# Mutations in a minibinder against a putative Mycobacteriales oxidoreductase

Target, a putative oxidoreductase from Mycobacteriales: MIDVNLTGAWHTAKAAIPHLKDRGRGGSIIFINSTGGLTGVENIGHYVAAKHGLVGLMRSLALELASDRIRVNSVHPGSVDTDMIQNEATYAIFAPDLHEGARNRESLAVRFQSANALPIPWMEPRDISNAVLWLASEESRNMTGVALPVDAGQMAK

Starting binder: SRFDPAIVLPPSDRSESGPARRRSLIEILVSILETFREHFAAGDLVVITWEGLDSDEVREAFRRFRRARGSSAFPLRLAGHDEDVDLSPFDV

Predicted structure:
Amino acid sequence: MIDVNLTGAWHTAKAAIPHLKDRGRGGSIIFINSTGGLTGVENIGHYVAAKHGLVGLMRSLALELASDRIRVNSVHPGSVDTDMIQNEATYAIFAPDLHEGARNRESLAVRFQSANALPIPWMEPRDISNAVLWLASEESRNMTGVALPVDAGQMAK
Amino acid sequence: SRFDPAIVLPPSDRSESGPARRRSLIEILVSILETFREHFAAGDLVVITWEGLDSDEVREAFRRFRRARGSSAFPLRLAGHDEDVDLSPFDV
Repeated sequence: MIDVNLTGAWHTAKAAIPHLKDRGRGGSIIFINSTGGLTGVENIGHYVAAKHGLVGLMRSLALELASDRIRVNSVHPGSVDTDMIQNEATYAIFAPDLHEGARNRESLAVRFQSANALPIPWMEPRDISNAVLWLASEESRNMTGVALPVDAGQMAK
Repeated sequence: SRFDPAIVLPPSDRSESGPARRRSLIEILVSILETFREHFAAGDLVVITWEGLDSDEVREAFRRFRRARGSSAFPLRLAGHDEDVDLSPFDV
């Protein structure tokens, strides 16, 4: 898990970086990470370790590429309404006190919402892509090395 | 352009994390491509995927982007194969 997730991201970045440099127009590299890269999560320590390692990689590349005006940042989604959270394994993590037969989308929405500061259970994929769009825009031209949560305030708690 | 040349790096999903995680990352990547299709000018996006994220859905979202913004001005890069990763040609 750590080798595949972390080494794969590094190899992909190394393969792509020369193409940004060759264009000579600066650039914006955006890692899709997780709130699991910023805080601990029980029972998935290998996932958490890999996601934290990606923050270190992102920051190292941000420093290395700054002279080329290539910015490097990461987006850290919280709960997004996808198959990643809409499954029994994830439900069991968020509602270990409920019996398996009582775990469903509706009962888990209450639990997911309680983890957030904003009064929503989860975000949509477009909420993540809008943050990515911002980091690719000139409006974020002085942001580099930033781990940006998009998490309904979960990390602020 | 209002946008820098951009590379989006989803995590590698060659791990044993399972189909749900891979599908979730694909959904987010498709959403990124669709959002960028609405806002980016031609030639401003490079999307890099790992082998597990190179899917029919991602390829179709990229084709929709190319149809809207021009085929020669928006390079797609498919990285993450252990061998013979072809990051060329970048169409400009």

All structures and binding outcomes described here were computed rather than measured.

## Arginine 21 to tryptophan, glutamate 38 to proline, valine 92 to leucine

Against the starting binder, the computed outcome was negative for binding. In the binder's helix, Trp21 lost arginine's hydrogen bond to target Tyr47, and Pro38 lost the salt bridge to target Arg126. Proline may also have strained the helix. Terminal Leu92 gained contact with target Arg23.

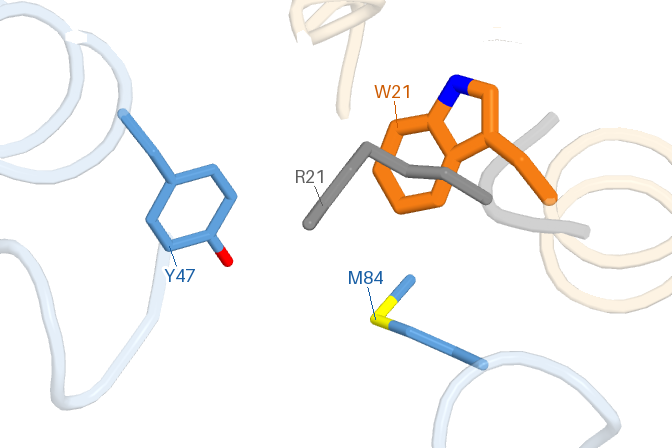
Arginine 21 (gray) to tryptophan (orange), with target Tyr47 and Met84 (blue). Only one of the repeated predictions is pictured each time, with dashes for its possible hydrogen bonds; the text goes by what most predictions agree on, which may be fewer bonds.

## Leucine 9 to glutamate, arginine 23 to tyrosine, phenylalanine 36 to asparagine

This variant showed far poorer predicted binding. No reliable complex emerged. Originally, the binder's strand residue Leu9 and helix residue Phe36 had covered largely nonpolar surfaces, while its Arg23 paired with target Asp83. Losing any of these interactions could have contributed.

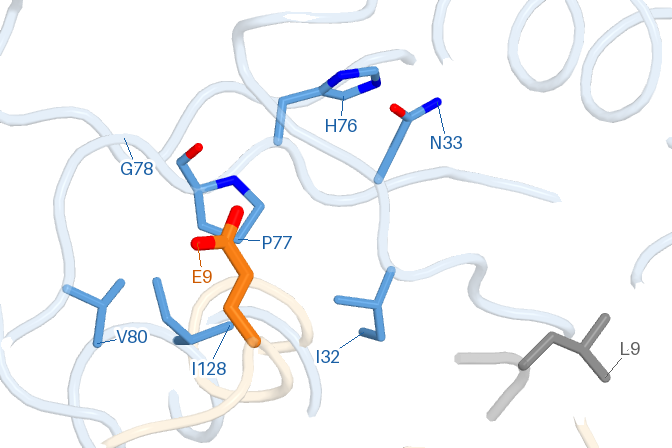
Leucine 9 to glutamate, overlaid on the earlier pose, with target Ile32, Pro77 and Ile128.

## Phenylalanine 3 to leucine, arginine 21 to lysine, serine 31 to aspartate

The predicted effect on binding was negative. Binder Leu3 preserved the loop's contacts, but Lys21 scarcely reached target Tyr47 and Met84. Binder Asp31 formed a salt bridge with target Arg126 while binder Glu38 lost its own, suggesting an exchange with little gain.

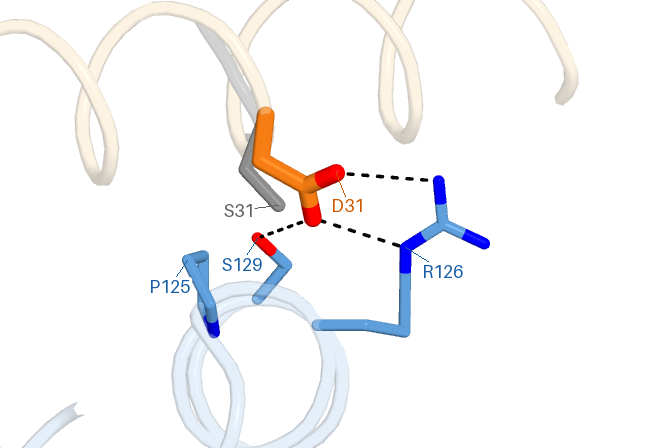
Serine 31 to aspartate, with target Pro125, Arg126 and Ser129.

## Valine 8 to tryptophan, leucine 9 to arginine, phenylalanine 90 to tryptophan

These mutations were predicted to leave the binder holding the target far less tightly. Its placement was uncertain. Binder Val8 and Leu9 had lain in a strand paired with target Ile30 and Ile32, where bulkier side chains may not have fitted.

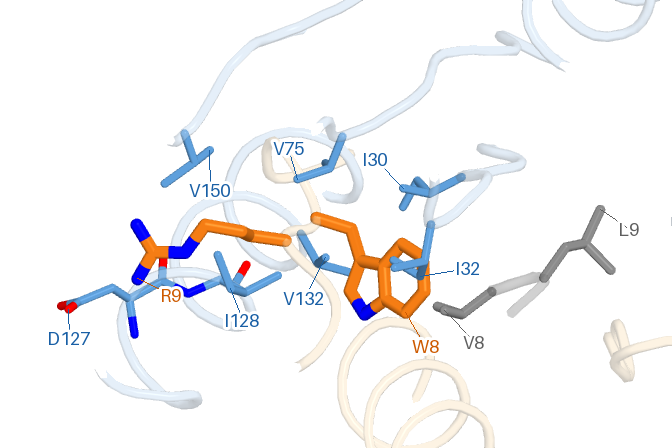
Leucine 9 to arginine and valine 8 to tryptophan, overlaid on the earlier pose, with target Ile30, Ile32 and Val132.

## Proline 5 to tryptophan, aspartate 44 to glutamate, valine 92 to glutamine

The computed verdict was inconsequential, and the mutations were not retained. The binder shifted, and loop residue Trp5 exchanged proline's contacts with target Gly27 and Ser28 for Ala136. New salt bridges from binder Asp4 to target Arg23 and Arg25 perhaps offset losses nearby.

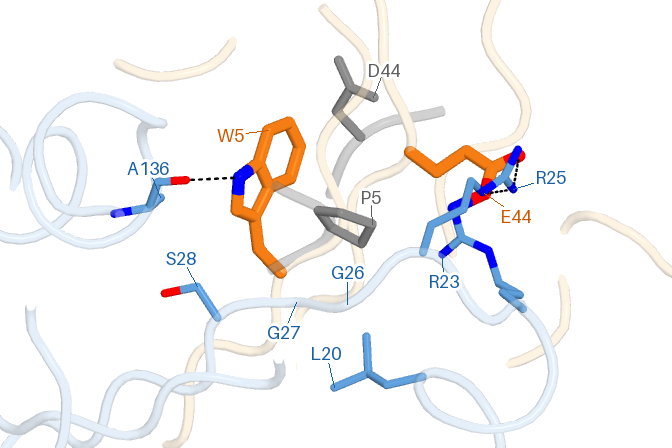
Proline 5 to tryptophan and aspartate 44 to glutamate, with target Arg23, Ser28 and Ala136.

## Alanine 6 to tyrosine, isoleucine 7 to leucine, proline 11 to glycine

Against the current lead, the computed outcome was strongly negative for binding. Binder Tyr6 took over Ile7's backbone hydrogen bonds to target Ser28 and Ile30, suggesting that the strand had slipped by one residue. Binder Gly11 also lost proline's packing against target Ile32.

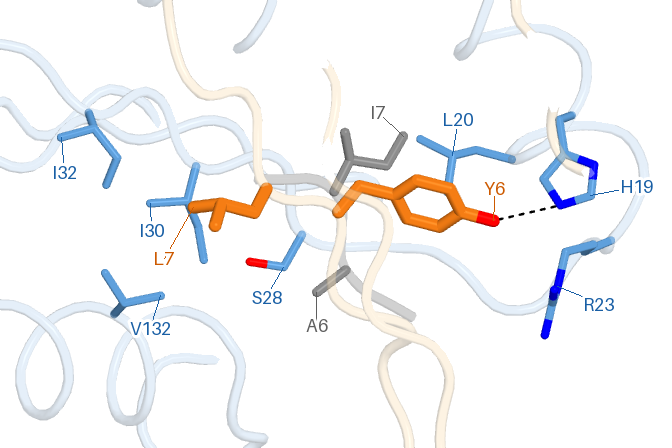
Isoleucine 7 to leucine and alanine 6 to tyrosine, with target His19, Ser28 and Ile30.

## Alanine 6 to proline, leucine 9 to serine, serine 24 to alanine

This variant showed much poorer predicted binding and could not be placed reliably. Binder Pro6 may have distorted the strand, Ser9 offered less packing surface, and Ala24 lacked the hydroxyl that had bonded to target Thr82.

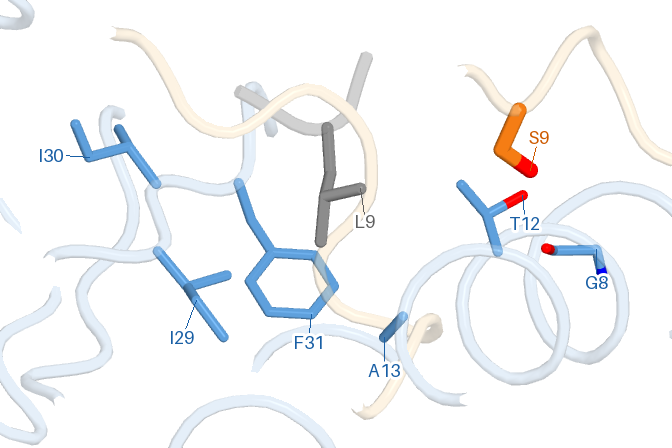
Leucine 9 to serine, overlaid on the earlier pose, with target Thr12, Ala13 and Phe31.

## Phenylalanine 3 to serine, proline 5 to threonine, leucine 9 to glutamine

The modelled effect on binding was strongly negative. Binder Phe3 had rested against target Leu133, Ala136 and Ser137. Removing that ring along with the rigid Pro5 might have loosened the amino terminus, although no dependable structure was available to show this.

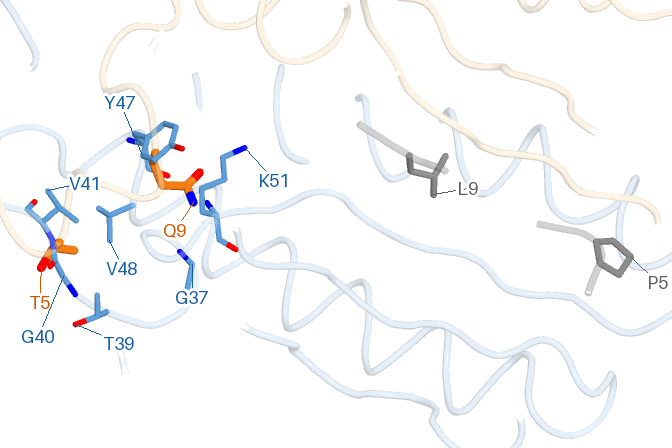
Leucine 9 to glutamine and proline 5 to threonine, overlaid on the earlier pose, with target Val41, Tyr47 and Lys51.

## Leucine 9 to isoleucine, arginine 23 to asparagine, serine 31 to glycine

The resulting binder was expected to bind less tightly. Its Ile9 preserved strand pairing, but Asn23 lost the salt bridge to target Asp83. Binder Gly31 no longer packed against target Pro125 and may have destabilized the helix.

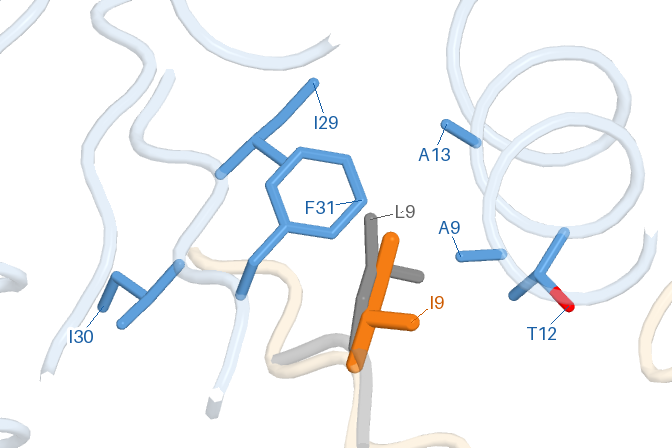
Leucine 9 to isoleucine, with target Ala9, Thr12, Ala13 and Phe31.

## Glutamate 27 to asparagine, serine 31 to tryptophan, leucine 87 to asparagine

The computed verdict was highly detrimental. The complex was poorly defined. Binder Ser31 had sat close enough to bond to the backbone of target Pro125 and Arg126, probably leaving little room for an indole ring.

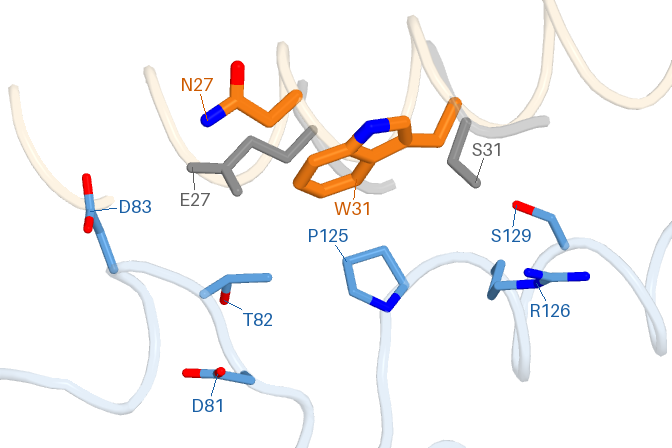
Serine 31 to tryptophan and glutamate 27 to asparagine, with target Thr82, Pro125 and Ser129.

## Isoleucine 7 to serine, serine 24 to histidine, proline 75 to tyrosine

Relative to the current lead, the computed outcome was strongly negative for binding, with no trustworthy arrangement of the chains. Binder Ile7 had covered target Ala16, Leu20 and Ile29, a hydrophobic patch that serine would presumably fill poorly.

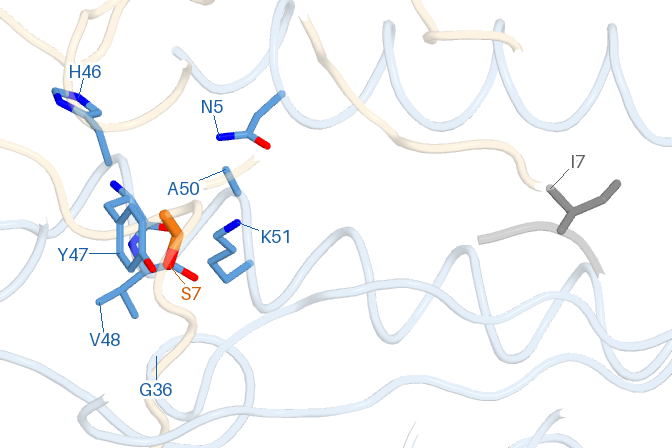
Isoleucine 7 to serine, overlaid on the earlier pose, with target His46, Tyr47 and Lys51.

## Phenylalanine 3 to tyrosine, isoleucine 7 to valine, leucine 9 to serine

This variant showed far poorer modelled binding, and its position was unresolved. Shortening binder residues 7 and 9 together may have removed too much packing from the strand face that met target Ile29 and Phe31.

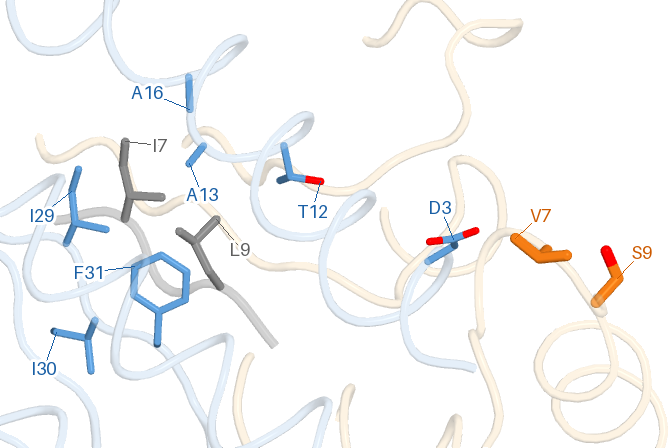
Leucine 9 to serine and isoleucine 7 to valine, overlaid on the earlier pose, with target Ala16, Ile29 and Phe31.

## Serine 24 to glutamate, serine 31 to alanine, isoleucine 48 to glutamine

The predicted effect on binding was positive, and this variant became the current lead. Binder Ala31 gave up serine's side-chain hydrogen bonds but stayed against target Pro125, where a small, helix-favoring residue plausibly fitted well. Binder Glu24 maintained contact with target Thr82 and Met84. On the binder's second strand, Gln48 reached target Thr12 and Asp44 gained a salt bridge to target Arg23. No single mutation could be credited.

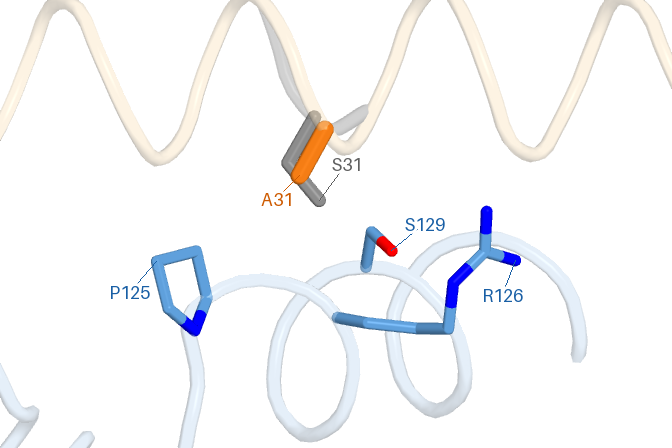
Serine 31 to alanine, with target Pro125, Arg126 and Ser129.

## Arginine 2 to isoleucine, glutamate 16 to phenylalanine, leucine 87 to alanine

These loop mutations were predicted to leave the binder less tightly bound. Its Ile2 lost a backbone hydrogen bond to target Glu138, and Ala87 lost leucine's packing against target Ala15 and Ala16. Binder residue 16 moved from target Met1 to Ile44 and Tyr47, apparently without compensating.

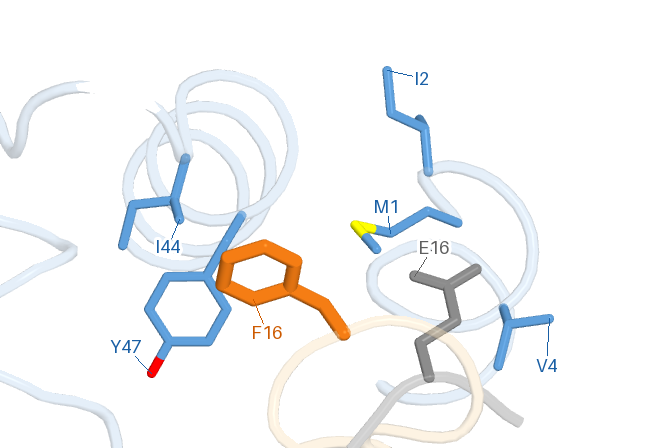
Glutamate 16 to phenylalanine, with target Met1, Ile44 and Tyr47.

## Arginine 2 to glutamate, arginine 21 to serine, alanine 31 to serine

The modelled verdict was highly detrimental. Binder Ser31 recovered its hydrogen bonds, but Glu2 lost the backbone bond to target Glu138, possibly through charge repulsion, and Ser21 lost contact with target Met84. The binder shifted, and its Glu27 again lay near the like-charged target Asp83.

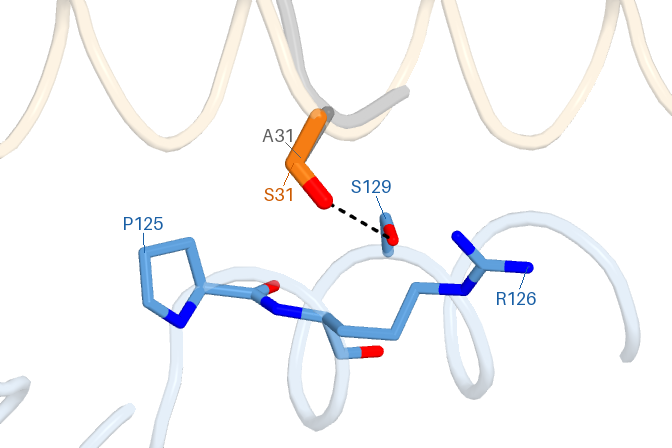
Alanine 31 to serine, with target Pro125, Arg126 and Ser129.

## Leucine 9 to asparagine, proline 10 to phenylalanine, aspartate 13 to glutamate

Against the current lead, the computed outcome was positive for binding, and all three mutations were carried forward. Binder Asn9 packed less extensively than leucine but kept the backbone bonds to target Ile30 and Ile32. Binder Phe10 covered target Ile32, while its neighbor Pro11 moved onto target Ala9 and Leu54. In the binder's loop, the longer Glu13 reached target Tyr47 and formed a salt bridge with target Lys51. These gains may have outweighed the loss of leucine, so asparagine itself was not necessarily helpful.

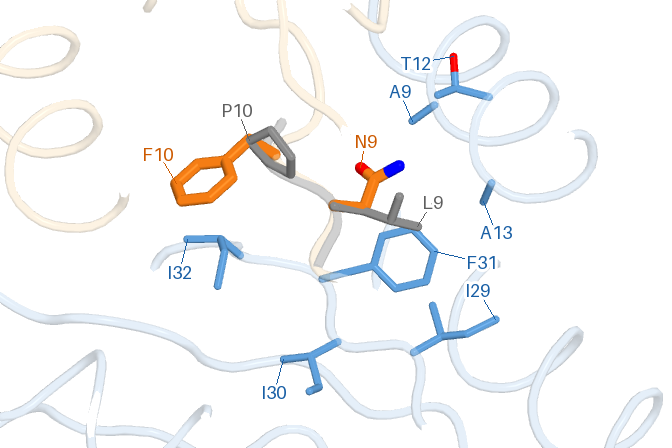
Leucine 9 to asparagine and proline 10 to phenylalanine, with target Ile30, Phe31 and Ile32.

## Valine 85 to leucine, leucine 87 to phenylalanine, valine 92 to aspartate

This variant showed essentially unchanged predicted binding and was not retained. None of these positions in the binder's tail touched the target consistently before or after mutation, which probably explained the result.

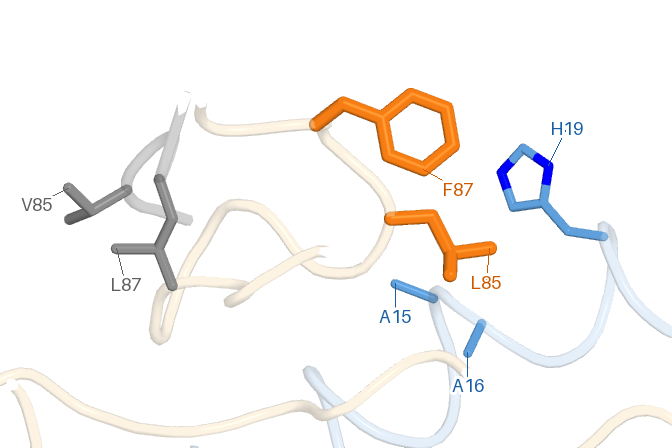
Valine 85 to leucine and leucine 87 to phenylalanine, with the earlier binder overlaid on the new pose beside target Ala15, Ala16 and His19.

## Final design and target preferences

The best design carried Asn9, Phe10, Glu13, Glu24, Ala31 and Gln48. Its interface was confidently modelled, and its predicted binding was far better than that of the starting binder.

Final binder: SRFDPAIVNFPSERSESGPARRRELIEILVAILETFREHFAAGDLVVQTWEGLDSDEVREAFRRFRRARGSSAFPLRLAGHDEDVDLSPFDV

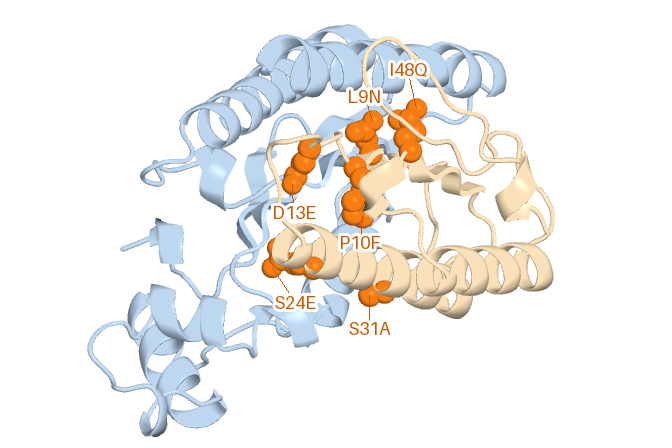
The final complex, with the target pale blue, the binder pale orange and mutated side chains as orange spheres.

The predictions favored a binder strand paired through residues 7 and 9 with target Ser28, Ile30 and Ile32, supported by hydrophobic side chains at binder positions 7, 8 and 10. Position 9 accepted leucine or, alongside Phe10 and Glu13, asparagine. Variants with other polar residues there all fared far worse.

Along the binder's helix, the favored arrangement placed a small alanine at 31 against target Pro125, with Ile32, Thr35 and Phe36 covering the target helix from Ser129 to Ala136. Binder Phe3 added packing on target Leu133. Acidic binder residues 4, 13 and 44 met target Arg71, Lys51 and the Arg23/Arg25 pair, respectively.

The predictions disfavored variants that shifted the strand's register, shortened binder Ile7, replaced its Arg2 or Arg21, or put tryptophan, aspartate or glycine at 31. Because mutations were always combined, each preference for an individual residue remained an inference.